The target is a DUF2486 family protein from Microvirga.

Target sequence: MSNDISELREQLSDQWQKVAIDLIRKGIPADLVFESLLTVGLAGQVELQGKHMMAGKLVAIAEQLSDQLKREKEALQEASNATKN

Starting nanobody, numbered sequentially along the chain: EVQLVESGGGLVQPGGSLRLSCAASGRTDRVVGMGWFRQAPGKGRELVASIIWSLDSTYYPDSVEGRFTISRDNAKRMVYLQMNSLRAEDTAVYYCAALTPIGIISFELYWGQGTQVTVSS

In silico complex, binder last:
């Protein structure tokens, strides 16, 4: 039962990616294609959940991306230090 | 998984007060905020209060601003809705919801079963 939601998310993601690729192949700039998808998605989520909850999501996303960048930089520094024996 | 259990609903006269409670259990460490929604018969669910940890802030729509207050205890496992100056139009099933990441950019709302609030003379 819980696998059905995960499969639906994957199927929707694949469908949106196909739509984006088709638009880019028609000559629409890729930055514009992805910006418009983000805009529509954010607007829809604001309508469903409100601005306050969406702001909370956006802060959490920023924190998770920042943490991911920090981990990548630390891994590169450790690899560099290991080669300096 | 987050599990939520609401309590504190009931019958109250117009102008009265009720305090709703929401007990959270399970994987609550990743919850980023909580809210109260209500659903009157024949209507959609509407947000009536929210609290977001990282923003250190609350939100209320105009229909309840000044009458409803959302709060949490310091252990962050309980959220409350204080409802004052209740009106007939506040009659609804009230639901607690928890906002939880399920990925880097993906989130889910977990819902309780709801508690009935009836404002009637």
């Amino acid at each position: 039962m819980s696998n059905d939601i995960s499969e639906l998310r994957e199927q929707l993601s694949d469908q949106w990616q196909k739509v984006a690729i088709d638009l880019i192949r028609k000559g629409i700039p890729a930055d514009l294609v992805f910006e418009s998808l983000l805009t529509v998605g954010l607007a829809g989520q604001v309508e469903l959940q409100g601005k306050h909850m969406m702001a909370g999501k956006l802060v959490a996303i920023a924190e998770q991306l920042s943490d991911q960048l920090k981990r990548e930089k630390e891994a590169l520094q450790e690899a560099s230090n290991a080669t300096k024996n | 998984e987050v599990q939520l259990v609401e309590s504190g609903g009931g019958l109250v006269q117009p102008g009265g007060s009720l305090r709703l409670s929401c007990a959270a259990s399970g994987r609550t460490d990743r919850v980023v905020g909580m809210g109260w929604f209500r659903q009157a018969p024949g209507k959609g669910r509407e947000l009536v209060a929210s609290i977001i940890w990282s923003l250190d802030s609350t939100y209320y729509p105009d229909s309840v601003e000044g009458r409803f207050t959302i709060s949490r205890d310091n252990a962050k496992r309980m959220v409350y809705l204080q409802m004052n100056s209740l009106r007939a139009e506040d009659t609804a099933v009230y639901y607690c919801a928890a906002l939880t990441p399920i990925g880097i950019i993906s989130f889910e709302l977990y819902w309780g079963q709801g508690t009935q609030v009836t404002v009637s003379s």

The structures and binding effects described here, however plausible, are computed and have not been measured.

Step 1 combines S50Y, L55Q and S57E in CDR2 with L109G in CDR3. Both serines hydrogen-bond to target H52, and S50 also contacts target M53; L55 rests against target A55, and L109 against target Q49. With these substitutions, the binder is expected to bind far less tightly. No reliable placement emerges, perhaps because larger side chains cannot reproduce the serines' close fit.

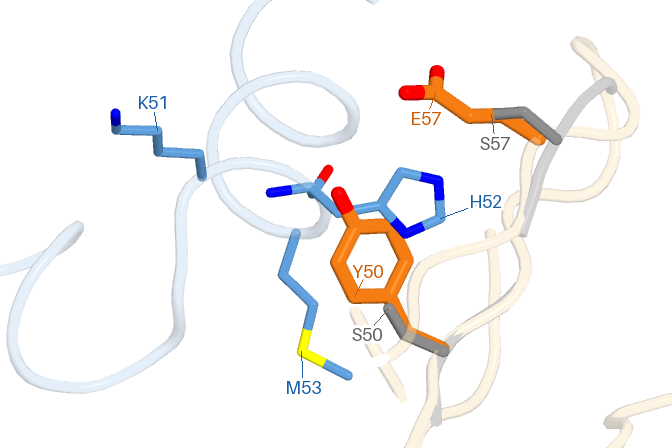
S50Y and S57E overlaid on the earlier pose near target K51, H52 and M53, with old side chains gray, new ones orange and target residues blue. These views use one predicted model apiece and draw its polar contacts as dashes; some don't hold up in repeat predictions, and the text doesn't count them.

Step 2 tries L55I, I104R and E108Y. L55 contacts target A55, I104 touches target L65 and bonds through its backbone to target Q64, and E108 forms a salt bridge with target R9. This variant is predicted to bind much worse, and its position is uncertain. Putting a charge against a leucine may be costly, though that substitution is not tested alone.

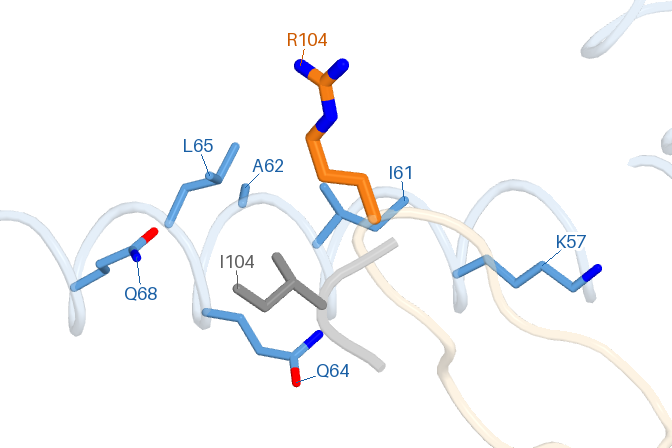
I104R overlaid on the earlier pose near target K57, I61, A62, Q64, L65 and Q68.

Step 3 makes L99Q in CDR3, where the leucine lies against target K57. Predicted binding is better than that of the starting design. The glutamine keeps that contact, reaches target M53 and hydrogen-bonds to its backbone. Its amide likely supplies a polar anchor that leucine cannot, and Q99 enters the working design.

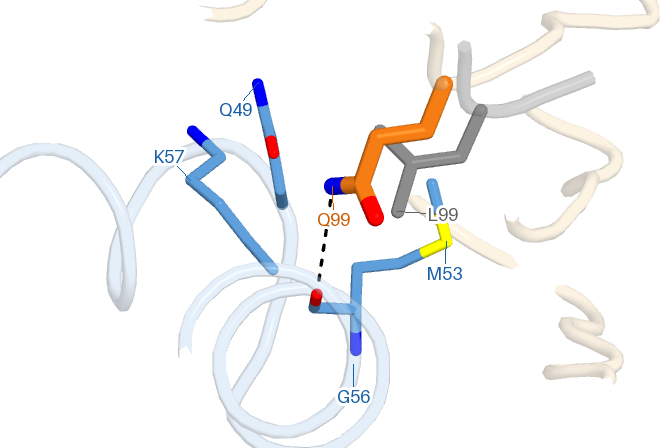
L99Q beside target Q49, M53, G56 and K57.

Step 4 makes I105N, replacing a CDR3 side chain that sits against target I61 and L65. With I105N, the binder is expected to bind less tightly, and the model cannot place it with confidence. A small polar amide is probably a poor partner for this hydrophobic patch, so I105 stays.

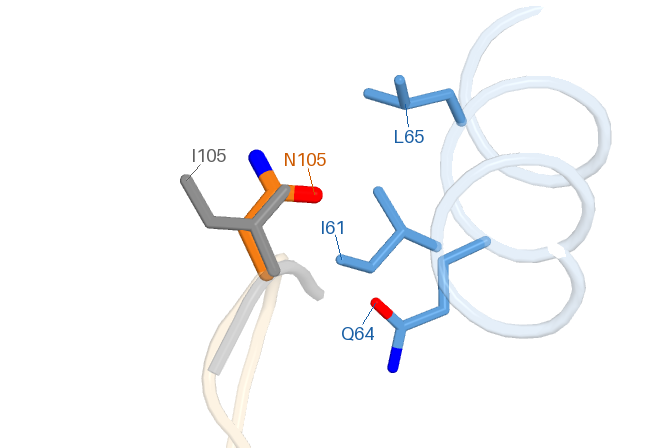
I105N beside target I61, Q64 and L65.

Step 5 makes F107V in CDR3, where the ring covers target K57, A60 and I61. The variant is predicted to bind about as well as the working design. Valine still touches K57 and I61 and adds a backbone hydrogen bond to K57. Binder V32 takes over at target A60, while binder I104 loses its side-chain contact with target Q64. Gains and losses seem to balance, and F107 stays.

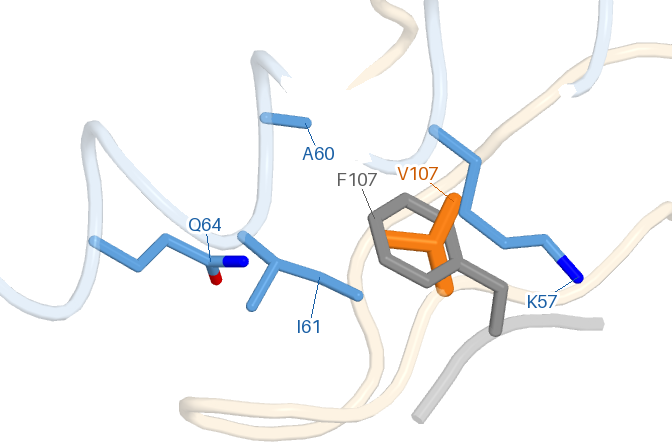
F107V beside target K57, A60, I61 and Q64.

Step 6 combines S57D, Q99L, I104L and S106D. S57 bonds to target H52, Q99 anchors to target M53, I104 contacts target Q64, L65 and Q68, and S106 has no steady partner. Computed binding is worse than that of the working design. D57 loses serine's backbone bond, L99 loses M53, L104 loses Q68, and D106 only grazes target R9. Contacts from binder S50, G103 and L109 also drop away. Undoing the favorable glutamine probably explains part of the decline.

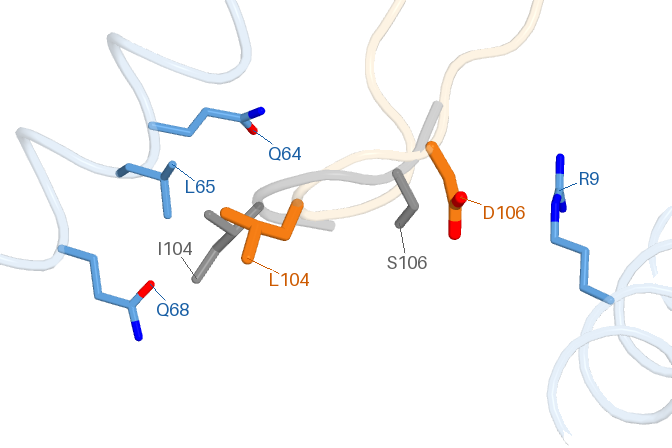
I104L and S106D beside target R9, Q64, L65 and Q68.

Step 7 makes I52Y in CDR2, where the isoleucine fits against target H52, M53 and G56. With I52Y, the binder is expected to bind less tightly. Tyrosine keeps M53 and G56 but loses H52. Binder V32, F37 and L47 gain contacts, but S50 and I104 give some up, and Q99 loses its hydrogen bond. The larger ring seems to shift the fit, so I52 stays.

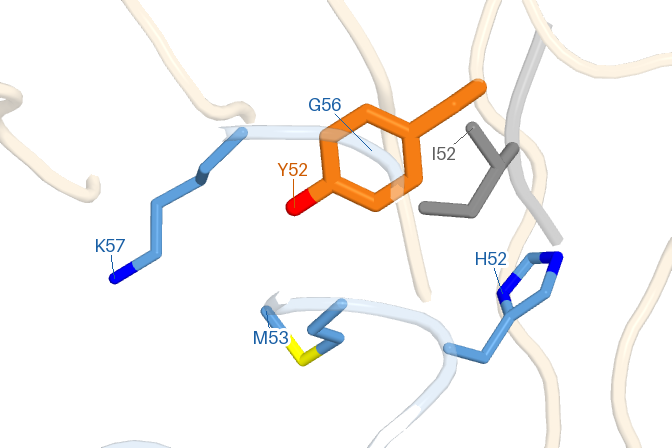
I52Y beside target H52, M53, G56 and K57.

Step 8 makes I105Y at the position facing target I61 and L65. This variant is predicted to bind about the same. Tyrosine keeps both contacts, although binder G103 and I104 each lose an interaction with target Q64. Unlike asparagine, the ring apparently offers enough nonpolar surface for the patch. The working design is unchanged.

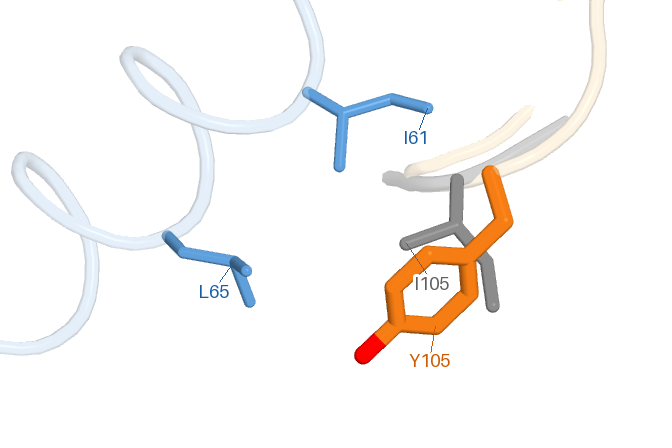
I105Y beside target I61 and L65.

Step 9 combines G103S, I105Y and F107V. The G103 backbone bonds to target Q64, I105 contacts target I61 and L65, and F107 covers target K57, A60 and I61. Predicted binding is better than that of the working design. S103 keeps the bond, Y105 rests on L65, and V107 both touches and backbone-bonds to K57. Binder V32 and L47 gain target A60 and M53, respectively. Since I105Y and F107V are each neutral alone, the gain may come from serine steadying the loop or from the combination. All three are carried forward.

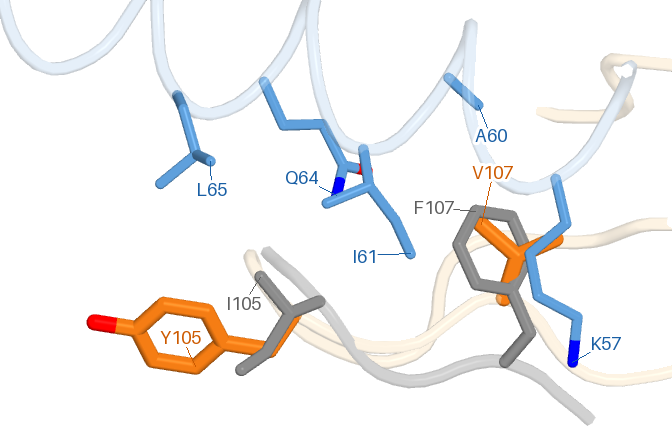
F107V and I105Y beside target K57, A60, I61, Q64 and L65.

Step 10 tries S50N, L55Y, I104L and Y105W. S50 engages target H52 and M53, L55 brushes target V59, I104 contacts target Q64, L65 and Q68, and Y105 meets target L65. With this set, the binder is expected to bind far less tightly. No dependable structure results, so contacts cannot explain the loss, though added bulk may disturb both loops.

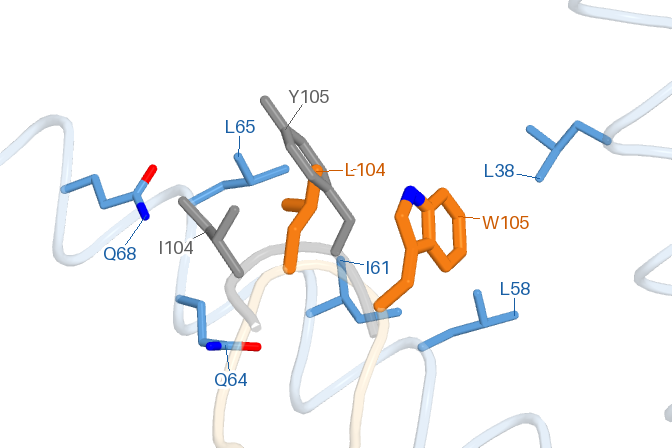
I104L and Y105W beside target L38, L58, I61, Q64, L65 and Q68.

Step 11 combines T58S, P101Y, S103D and E108Y. T58 skims target H52, P101 and the S103 backbone engage target Q64, and E108 pairs with target R9. The variant is predicted to bind much worse and has no clear placement. Replacing a rigid proline and adding a charge nearby could unsettle CDR3, but the effects cannot be separated.

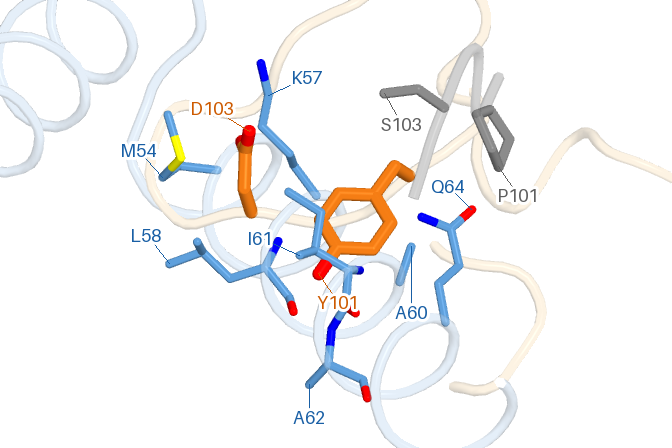
S103D and P101Y overlaid on the earlier pose near target M54, K57, L58, A60, I61, A62 and Q64.

Step 12 tries L55V, Y59H and E108Q. L55 lightly touches target V59, Y59 lies against target H52, and E108 forms the salt bridge with target R9. Modelled binding is worse than that of the working design. V55 has no steady partner, H59 still meets H52, and Q108 holds R9 by a hydrogen bond. The smaller CDR2 side chains or the uncompensated loss of charge could each contribute.

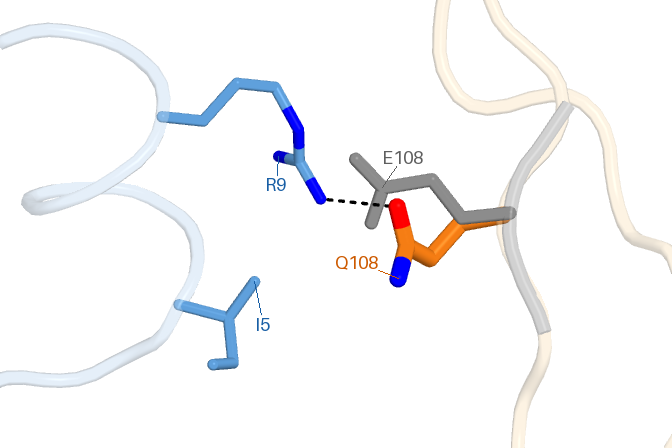
E108Q beside target I5 and R9.

Step 13 makes Q99G, removing the side chain that contacts target M53 and bonds to its backbone. With Q99G, the binder is expected to bind far less tightly. Glycine makes no lasting contact and may also loosen the loop. Together with the leucine result, this suggests that both the reach and the amide of Q99 matter, and it stays.

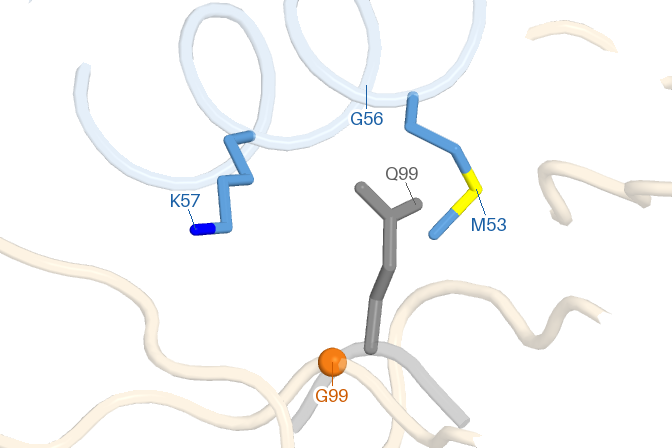
Q99G beside target M53, G56 and K57.

Step 14 combines P101D, I104H and S106P. P101 contacts target Q64, I104 engages target Q64, L65 and Q68, and S106 grazes target I61. This variant is predicted to bind much worse, with no trustworthy placement. Removing one proline and introducing another may reshape CDR3, and histidine makes position 104 more polar.

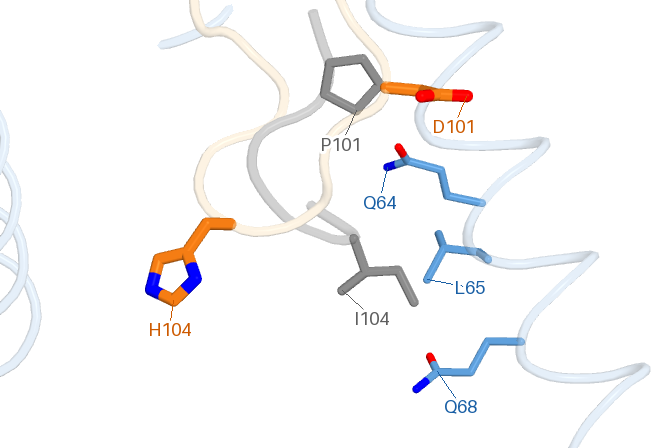
I104H and P101D overlaid on the earlier pose near target Q64, L65 and Q68.

Step 15 tries T58N, E108G, L109E and Y110I. T58 skims target H52, E108 pairs with target R9, L109 rests against target Q49, and Y110 has no steady partner. Predicted binding is better than that of the working design. E109 hydrogen-bonds to Q49 and forms a salt bridge with target K57. G108 gives up R9, N58 still only brushes H52, and I110 stays clear. The new polar contacts plausibly outweigh the lost bridge, though no variant isolates them. All four are carried forward.

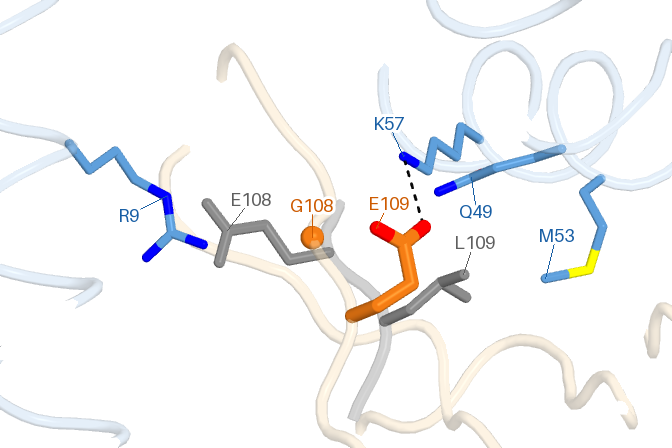
L109E and E108G beside target R9, Q49, M53 and K57.

Step 16 combines S50N, S54G, I102L and E109D. S50 engages target H52 and M53, S54 grazes target V59 and E63, I102 lies against target R9, and E109 links target Q49 and K57. With these substitutions, the binder is expected to bind far less tightly, and its placement is unresolved. Aspartate may be too short for both partners, but S50N also appears in the large decline at step 10, so the cause stays open.

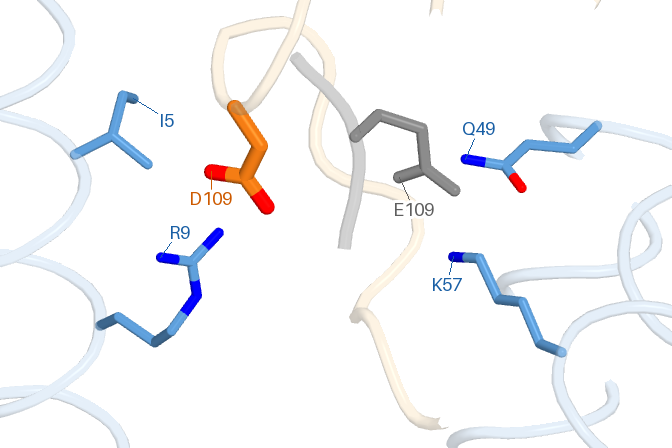
E109D overlaid on the earlier pose near target I5, R9, Q49 and K57.

The best design is the one from step 15, carrying T58N, L99Q, G103S, I105Y, F107V, E108G, L109E and Y110I. It is predicted to bind far better than the start, with moderate confidence in the interface.

Final sequence: EVQLVESGGGLVQPGGSLRLSCAASGRTDRVVGMGWFRQAPGKGRELVASIIWSLDSNYYPDSVEGRFTISRDNAKRMVYLQMNSLRAEDTAVYYCAAQTPISIYSVGEIWGQGTQVTVSS

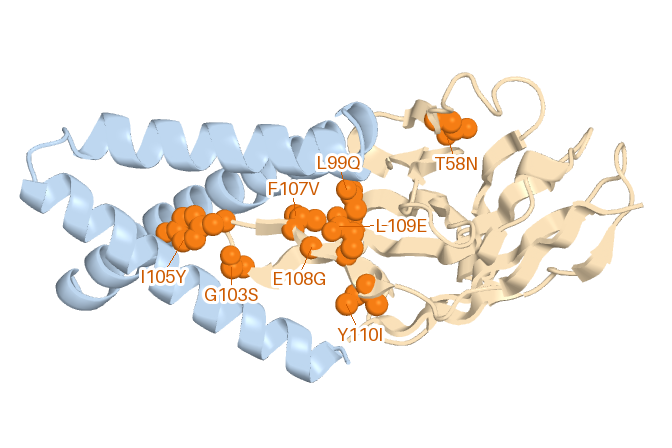
The final complex, with the target pale blue, the binder pale orange and side chains that differ from the start as orange spheres.

The predictions favor a binder that follows the helical target surface from Q49 to L65. Around target H52 and M53, they favor small hydrogen-bonding serines at binder 50 and 57 and isoleucine at 52, supported by Y59 and framework F37 and L47. The clearest preference is glutamine at binder 99, reaching the target M53 backbone. Target K57 and Q49 appear to suit glutamate at binder 109, with valine at 107 alongside the lysine, while a salt bridge to target R9 is dispensable in that setting. Target Q64 takes backbone bonds from binder 103 and 104, and target L65 suits isoleucine or tyrosine at binder 105.

The predictions argue against leucine or glycine at binder 99, tyrosine at 52 and asparagine at 105. Replacing binder S50, S57, P101 or I104 also accompanies weaker predicted binding every time, but only in combinations, so those warnings are less certain.